Side-chain swaps in a minibinder for a NifU family protein

The target is a NifU family protein from Catenulispora, possibly just one domain of it.

Target sequence: MDGTDEMDRLVEVGERIERVLEGGDPSRPVARDEARDLVRLVTDLYGAGLQRLLALVDEAGALHDALLSRIADDPLVGSLLLVHGLHPDSVERRVAVALEELRPQLERHDVTVEAEVRDDAAVRLRVVGASGCASTSEALVDGVRAAVEAAAPEAVVEVETARADSGTFIPLESLMPGLRPGSAPEAPGRSAADASCCTGPKTPTRNAVPA

Starting binder: PEVTDEEKREFERLLREVYREARKSPDEGLKALRRLRKFVRRVKKRAPGSKGGMIEYMQRQALVALLVIIRHIRQQ

Structure prediction before any mutation:
Amino acid sequence: MDGTDEMDRLVEVGERIERVLEGGDPSRPVARDEARDLVRLVTDLYGAGLQRLLALVDEAGALHDALLSRIADDPLVGSLLLVHGLHPDSVERRVAVALEELRPQLERHDVTVEAEVRDDAAVRLRVVGASGCASTSEALVDGVRAAVEAAAPEAVVEVETARADSGTFIPLESLMPGLRPGSAPEAPGRSAADASCCTGPKTPTRNAVPA
Amino acid sequence: PEVTDEEKREFERLLREVYREARKSPDEGLKALRRLRKFVRRVKKRAPGSKGGMIEYMQRQALVALLVIIRHIRQQ
């Protein structure tokens, strides 16, 4: 009973902060800018307090790995640590955890995700195997991106898709031996299918695949 | 009643939109966040006793998204 009520209160606080940040009158940008600056300053002050609290616990010898993990895994406190640059886990670690949580879904669709974290907190995701139904593939890729962005909101996330290696490093030729030396006639008029398969989808092919 | 796979997919799309729009400007991020928040409220009304904490997860992600927007404002 308690957790839901507490989250409802936090949601209300968030909504009130959101209204302050929007400002009431777009013709008065200075007032809006001042309110946004105040929110920034207040959140910076509390971030410094949070950092100091952690430092004091650590100085007392009480910030053991198990406690730090519980603090970092708490949905609210972990998020505050994240926003203030105080999260104990690196971007790489947080992305890895987020992807591991998705592993059952990824395996169910025969998809793997490779992540590379660069020095400037750029995250490149290679999603391999997203070659099935376009709408299912697009949803899965969107889910992966969203999970990684939530785990590392300071990072710029780039997603690339790669076709599954259906047999060899030249899978298109191997899928139908001898059938598609370049582009088969049944396929070329439907090359939007390749784009829609990879890029999402707005134009299902009408499926000119005849029985 | 549980949160459906369609609702999870729509939540993820809306959340991604918040992050995309927030990179453009705080105003666009806040507009997208309002849409996300309204969606989560609708899901909560439809499935208030959802197991597994999916509603709380969605609410928490919306709060994190707000904090990310605040961070972007700081950087301006």

All the structures and binding outcomes here come from computation, and none is an experimental measurement.

Once Asp27→Trp is introduced in the binder's second helix, the interaction with the target is predicted to weaken sharply. Asp27 forms salt bridges with the target's Arg32 and Arg36, whereas the tryptophan variant cannot be placed on the target with any confidence. A small, negative side chain suits a pair of arginines, and a bulky neutral ring probably loses that attraction while crowding the site. The starting design remains the parent, the best design so far, on which each new variant is built.

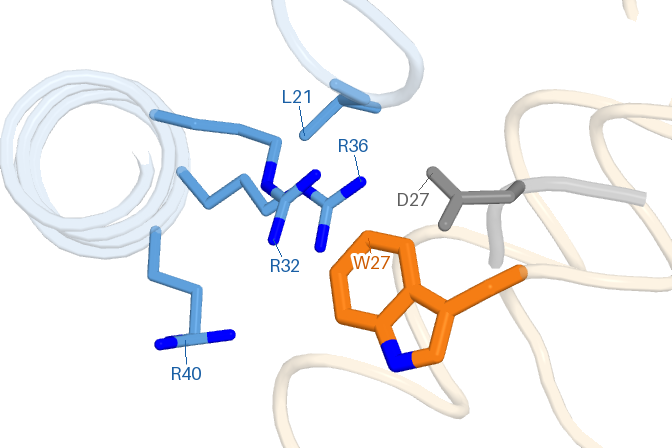
Asp27→Trp near the target's Arg32 and Arg36, with the old side chain in gray, the new one in orange and target residues in blue. Dashes in these pictures mark polar contacts in a single prediction; only those that persist from model to model count as bonds in the text.

Once Leu67→Pro is made in the third helix, the modelled interaction is badly undermined. Both residues rest against the target's Val83, so the contacts alone don't explain the drop. The likelier cause is the backbone: proline lacks the amide hydrogen that a helix needs, and may distort this one where it meets the target. Leu67 stays.

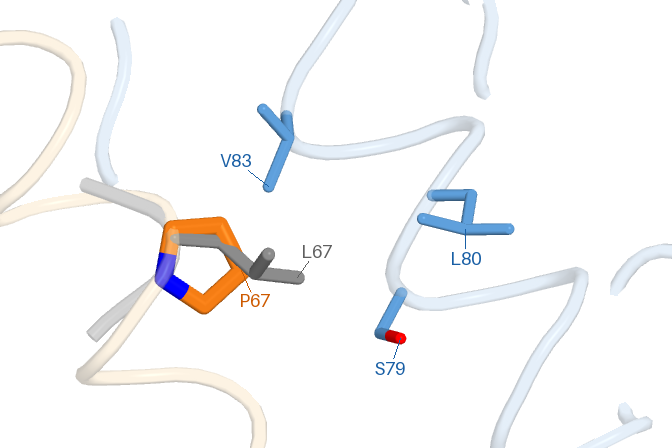
Leu67→Pro beside the target's Ser79, Leu80 and Val83.

For Glu12→Val in the first helix, the predicted direction of binding is upward. The glutamate only grazes the target's Gly143 and Ala146, while valine packs against its Asp142, and removing a negative charge near that aspartate plausibly helps. The whole binder also shifts. Its Leu67 gains contact with the target's Ser79 and Leu80, its Ile70 leaves Val39, and its Arg71 trades a hydrogen bond to the Val83 backbone for packing on that residue. This variant becomes the parent.

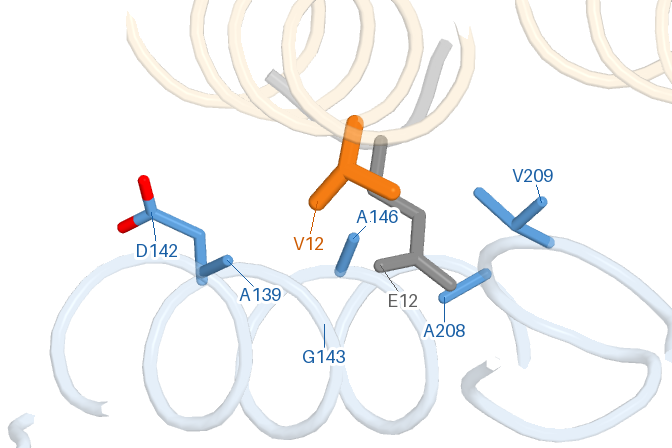
Glu12→Val among the target's Asp142, Gly143 and Ala146.

Once Glu56→Ala and Tyr57→Phe are introduced together, the computed interaction weakens. Glu56 lies against the target's Met7, and the shorter alanine keeps no lasting contact. Neither ring at binder position 57 holds steadily to the target in this comparison. The lost Met7 contact is the visible difference, but the pairing leaves the cause uncertain, and both swaps are dropped.

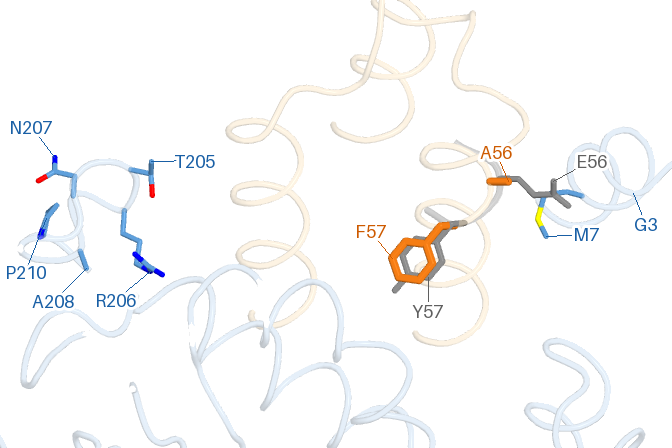
Glu56→Ala and Tyr57→Phe, with the target's Met7, Arg206 and Asn207.

With Val40→Ile and Arg60→Met, the predicted interaction is strengthened. Binder position 40, in the second helix, makes no consistent target contact either way. In the third helix, Arg60 packs on the target's Met7 and Pro75, and methionine keeps those neighbors while adding Leu76. A flexible, uncharged side chain seems a better match for this greasy patch, although Ile40 could be helping within the binder's own fold. Both swaps pass into the new parent.

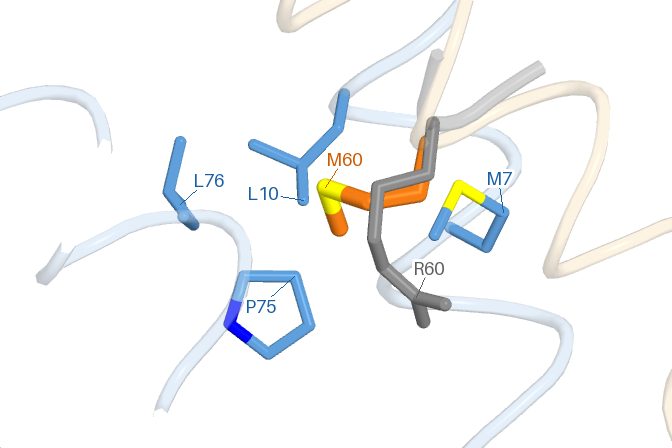
Arg60→Met near the target's Met7, Leu10, Pro75 and Leu76.

For Arg71→Phe, predicted binding moves in no clear direction. The arginine hydrogen-bonds to the backbone of the target's Leu82 and packs on Val83 and Pro153. Phenylalanine gives up the bond, keeps the packing and reaches Glu154. Meanwhile, the binder's Arg23 exchanges its salt bridge to the target's Glu149 for backbone hydrogen bonds to Pro153 and Ala155 and contact with Val156. Gains and losses appear to balance, and the parent is unchanged.

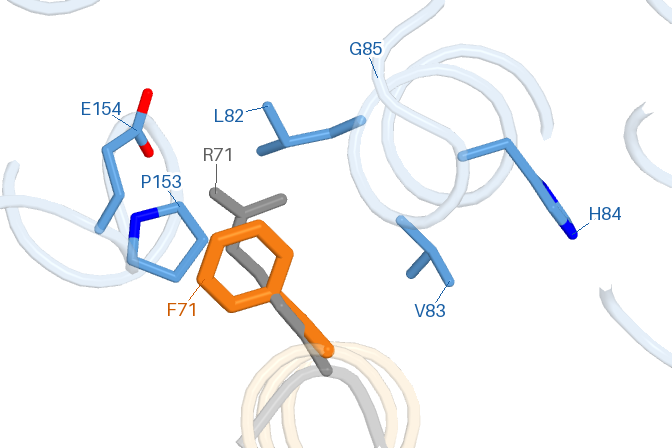
Arg71→Phe beside the target's Leu82, Val83, Pro153 and Glu154.

Once Lys8→Arg, Tyr57→Phe and Arg74→Tyr are introduced, the interaction is expected to weaken. Binder position 8 loses contact with the target's Thr203, and position 57, which in this parent touches Arg206 and Asn207, lets go of both. Arg74 forms a salt bridge with the target's Asp44 and a hydrogen bond to the Val83 backbone. Tyrosine keeps its packing on Arg40 but replaces those links with a bond to the Arg36 backbone. The binder shifts, and its Ile73 leaves Arg36. Losing the charge pair is a plausible cost, though it isn't tested alone. None of these swaps is kept.

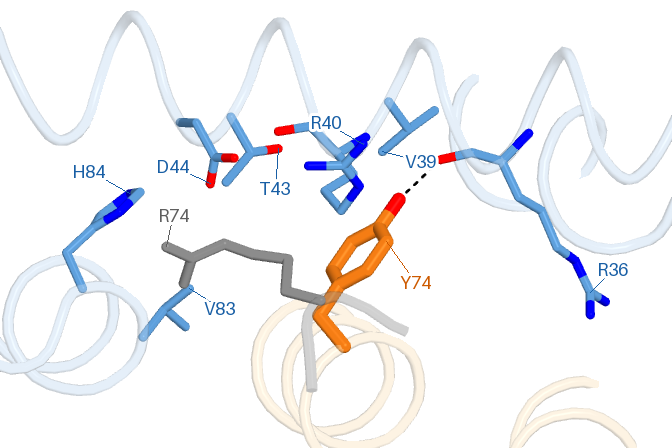
Arg74→Tyr with the target's Arg36, Arg40, Asp44 and Val83.

Once Tyr19→Ile, Leu30→Phe and Glu56→Val are made, the modelled interaction is severely undermined. Tyr19 spreads across the target's Ala146, Glu149 and Ala150, while isoleucine reaches only Glu149. Phe30 adds the target's Glu18 to leucine's contacts with Leu21 and Glu22, and Val56 settles against Met7. The pose moves, however, and the binder's Ile73 loses Leu21. Less coverage at position 19 or extra bulk at 30 could be responsible, and the parent stands.

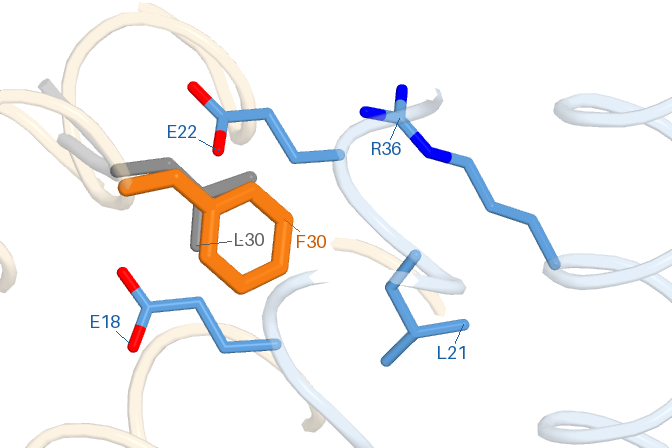
Leu30→Phe next to the target's Glu18, Leu21 and Glu22.

For Arg9→Ala, Leu15→Met and Leu33→Val, the computed direction is downward. Arg9 brushes the target's loop around Pro201 and Leu15 brushes its Ala146, and neither replacement holds on. Leu33 packs against the target's Glu18, which the shorter valine hardly reaches. The binder's Leu66 picks up Glu18, but its Arg71 loses Pro153. Several small losses may be adding up, and the variant is set aside.

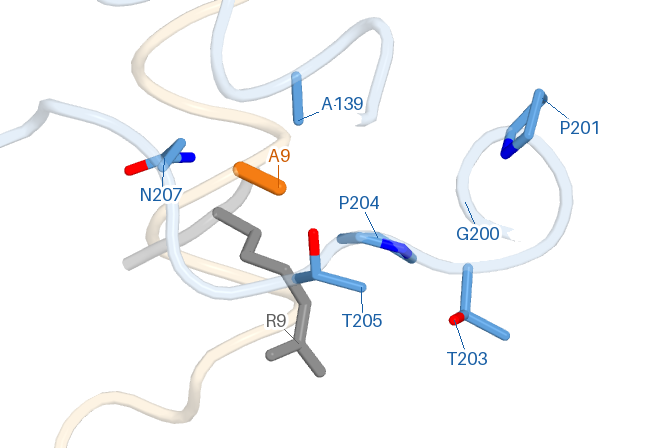
Arg9→Ala near the target's Gly200, Pro201 and Thr203.

Once Lys44→Arg and Ile70→Glu are introduced, the predicted interaction weakens drastically, and no reliable bound arrangement emerges. In the parent, Lys44 pairs with the target's Asp8 and Ile70 sits against its Leu21. Arginine could in principle preserve the salt bridge, whereas glutamate brings a charge to a nonpolar contact. That makes position 70 the stronger suspect, without proving it. Both swaps are discarded.

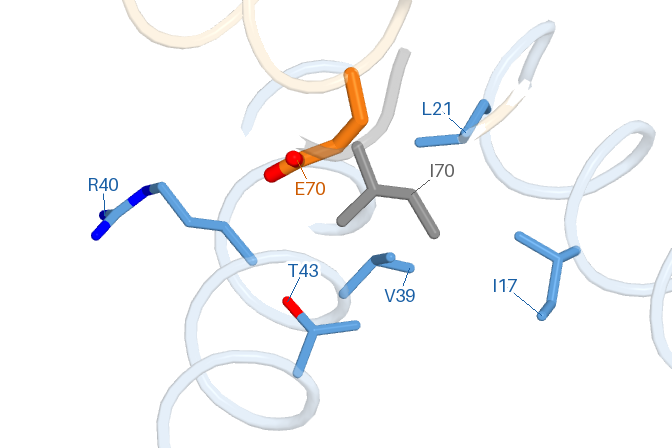
Ile70→Glu among the target's Ile17, Leu21, Val39 and Thr43.

Once Glu56→Pro is made, the computed interaction stays about as it is in the parent. Glutamate here only skims the target's Thr4 and Met7, and proline still skims Met7. Unlike position 67, this spot lies near the beginning of the third helix, where proline is generally easier to accommodate. The parent keeps Glu56.

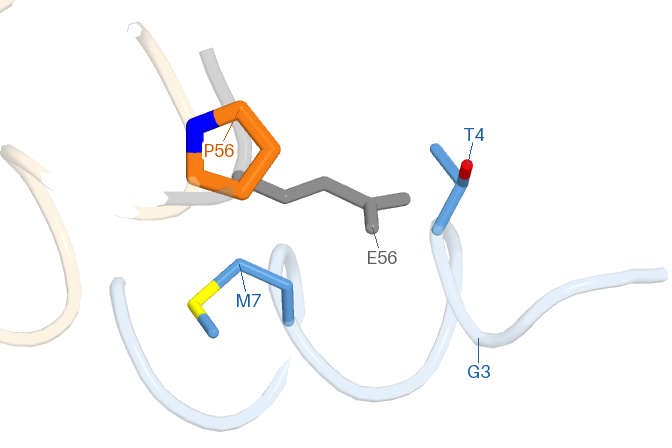
Glu56→Pro beside the target's Gly3, Thr4 and Met7.

For Lys38→Glu and His72→Tyr, predicted binding holds level. Binder position 38 has no stable target contact with either charge. His72 only just reaches the target's Pro153, while tyrosine packs against it and hydrogen-bonds to its backbone. The binder's Arg23 loses its salt bridge to the target's Glu149, which may cancel that gain. Neither swap is carried forward.

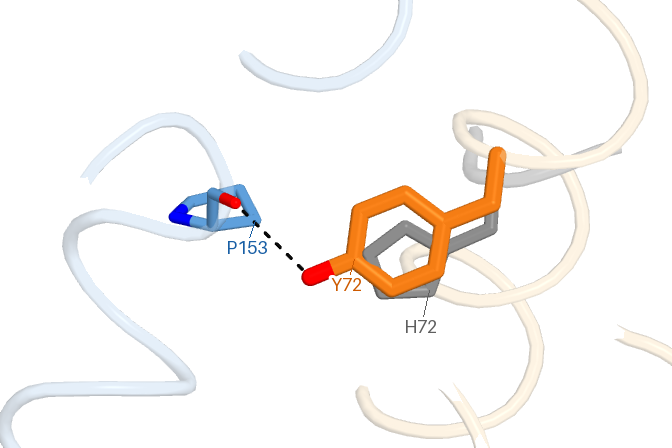
His72→Tyr next to the target's Pro153.

Once Arg41→Lys is introduced in the second helix, the modelled interaction persists essentially unaltered. Both side chains are long and positive, and both form a salt bridge with the target's Glu15. The exchange is a conservative one, and the parent retains its arginine.

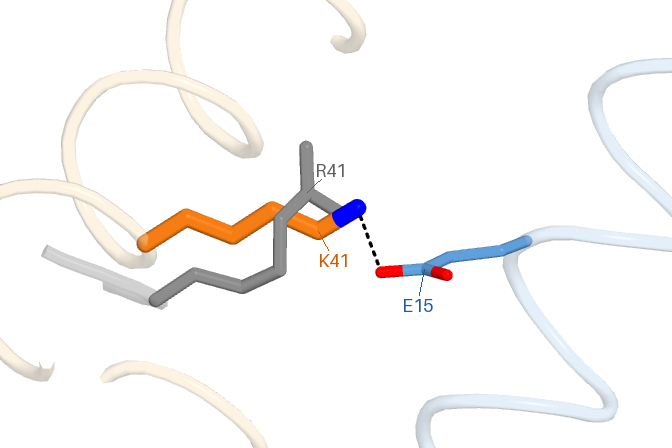
Arg41→Lys beside the target's Glu15.

With Arg16→His, Ala62→Leu and Arg71→Met, the predicted interaction is strengthened. Arg16 packs on the target's Asp142 but sits close to the like charge of Arg145. Histidine, usually neutral, packs on Arg145 and Glu149 and hydrogen-bonds to the latter. Leu62 lightly touches the target's Val11, where alanine has no regular contact, and Met71 keeps Val83 while giving up Leu82 and Pro153. Elsewhere, the binder's Arg37 gains a hydrogen bond to the Val11 backbone and its Glu56 gains one to Thr4, though its Arg34 draws near the target's similarly charged Arg19. Relief of repulsion at position 16 is an appealing explanation, but no swap can claim sole credit. All three enter the parent.

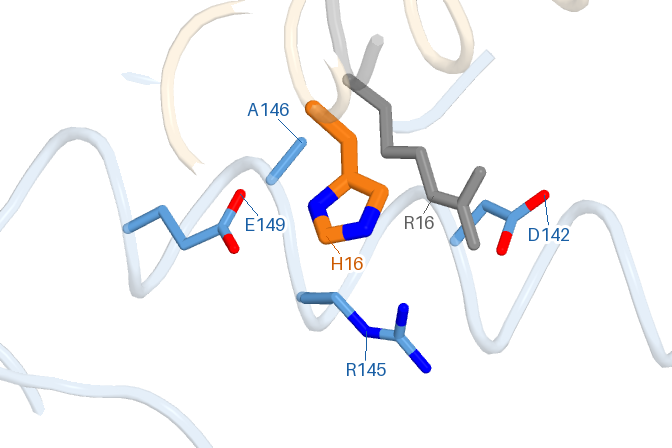
Arg16→His among the target's Asp142, Arg145 and Glu149.

For Arg37→Trp, Val68→Gly and Ile73→Val, the predicted direction is steeply downward, and the binder no longer finds a dependable position. In the parent, Arg37 bonds to the target's Val11 backbone, lies along Glu15 and forms a salt bridge with Glu18. Val68 covers the target's Pro153, and Ile73 meets its Leu21 and Arg36. Tryptophan removes a positive charge from an acidic surface, the smaller residues offer less packing, and glycine can loosen a helix. Any of these could contribute, and none is retained.

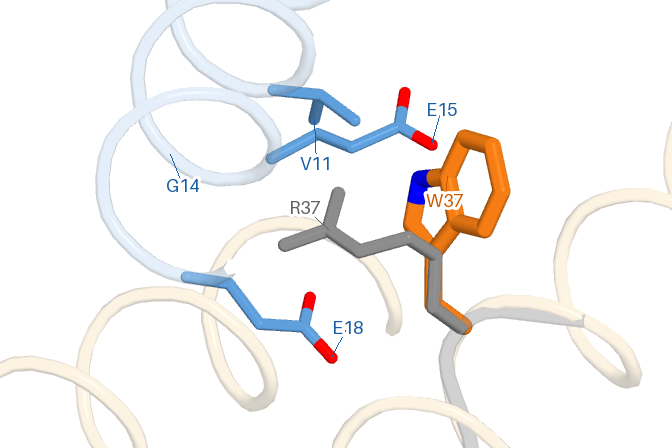
Arg37→Trp, laid onto the parent's pose, with the target's Val11, Gly14, Glu15 and Glu18.

Once Tyr57→Phe is introduced on its own, the computed interaction is about the same. Tyrosine packs on the target's Pro204 and hydrogen-bonds to the backbone of Asn207 and Ala208, while phenylalanine makes no persistent contact. These loop contacts therefore seem to add little. The earlier variants containing this swap may have suffered from their other changes, although they had different parents. Tyr57 stays.

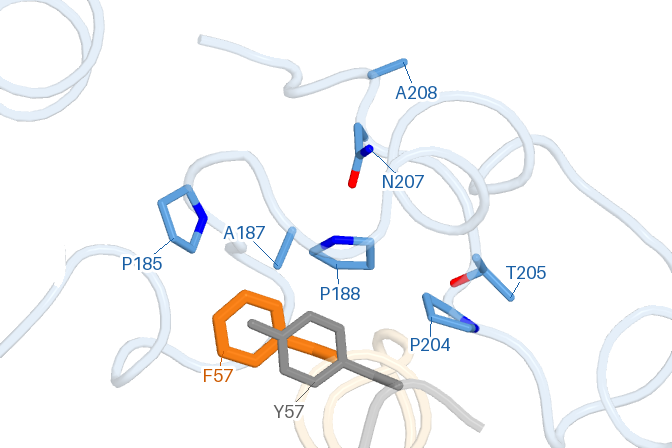
Tyr57→Phe near the target's Pro204, Asn207 and Ala208.

Once Arg41→Glu and Glu56→Ser are made, the predicted interaction is roughly preserved. Glu41 turns a salt bridge with the target's Glu15 into a meeting of like charges, and Ser56 loses the hydrogen bond to Thr4, only grazing Met7. The binder's Arg34 does move away from the target's Arg19, which might compensate. Alternatively, the bridge to Glu15 may simply matter little. The parent is kept.

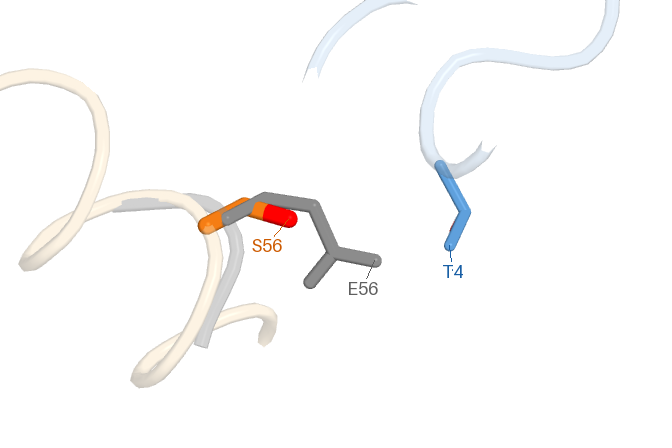
Glu56→Ser beside the target's Thr4.

The best design overall carries Glu12→Val, Arg16→His, Val40→Ile, Arg60→Met, Ala62→Leu and Arg71→Met. It is predicted to bind far better than the starting design, with a confidently modelled interface.

Final binder: PEVTDEEKREFVRLLHEVYREARKSPDEGLKALRRLRKFIRRVKKRAPGSKGGMIEYMQMQLLVALLVIIMHIRQQ

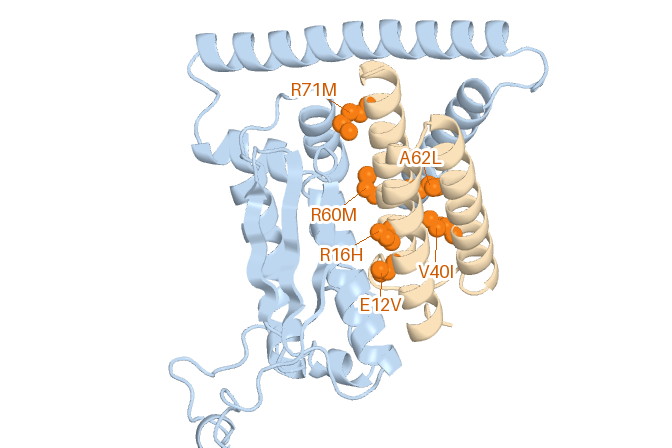
The final complex, with the target in pale blue, the binder in pale orange and the side chains that differ from the start as orange spheres.

The predictions favor a binder whose third helix presents nonpolar side chains to the target: Met60 at the target's Met7, Pro75 and Leu76, Leu67 at Ser79 and Leu80, Val68 at Pro153, and Ile70 and Ile73 at Leu21. On the binder's first helix, they favor a small uncharged residue at position 12 beside the target's Asp142, histidine at 16 beside Arg145 and Glu149, and a broad ring at 19 over Glu149 and Ala150.

Around this packing, the preferred designs match charges. The binder's Asp27 meets the target's Arg32 and Arg36, while its Arg37, Lys44 and Arg74 meet Glu18, Asp8 and Asp44, respectively. Binder positions 41, 56, 57 and 71 accept some substitutions with little predicted change, so a visible salt bridge or hydrogen bond is not always an important one.

The clearest things to avoid are tryptophan in place of Asp27 and proline at position 67, each costly in the predictions on its own. Evidence from grouped swaps is less direct, but it argues against putting a charge at position 70, removing the arginines at 37 and 74, or shrinking the side chains at 19, 33, 68 and 73.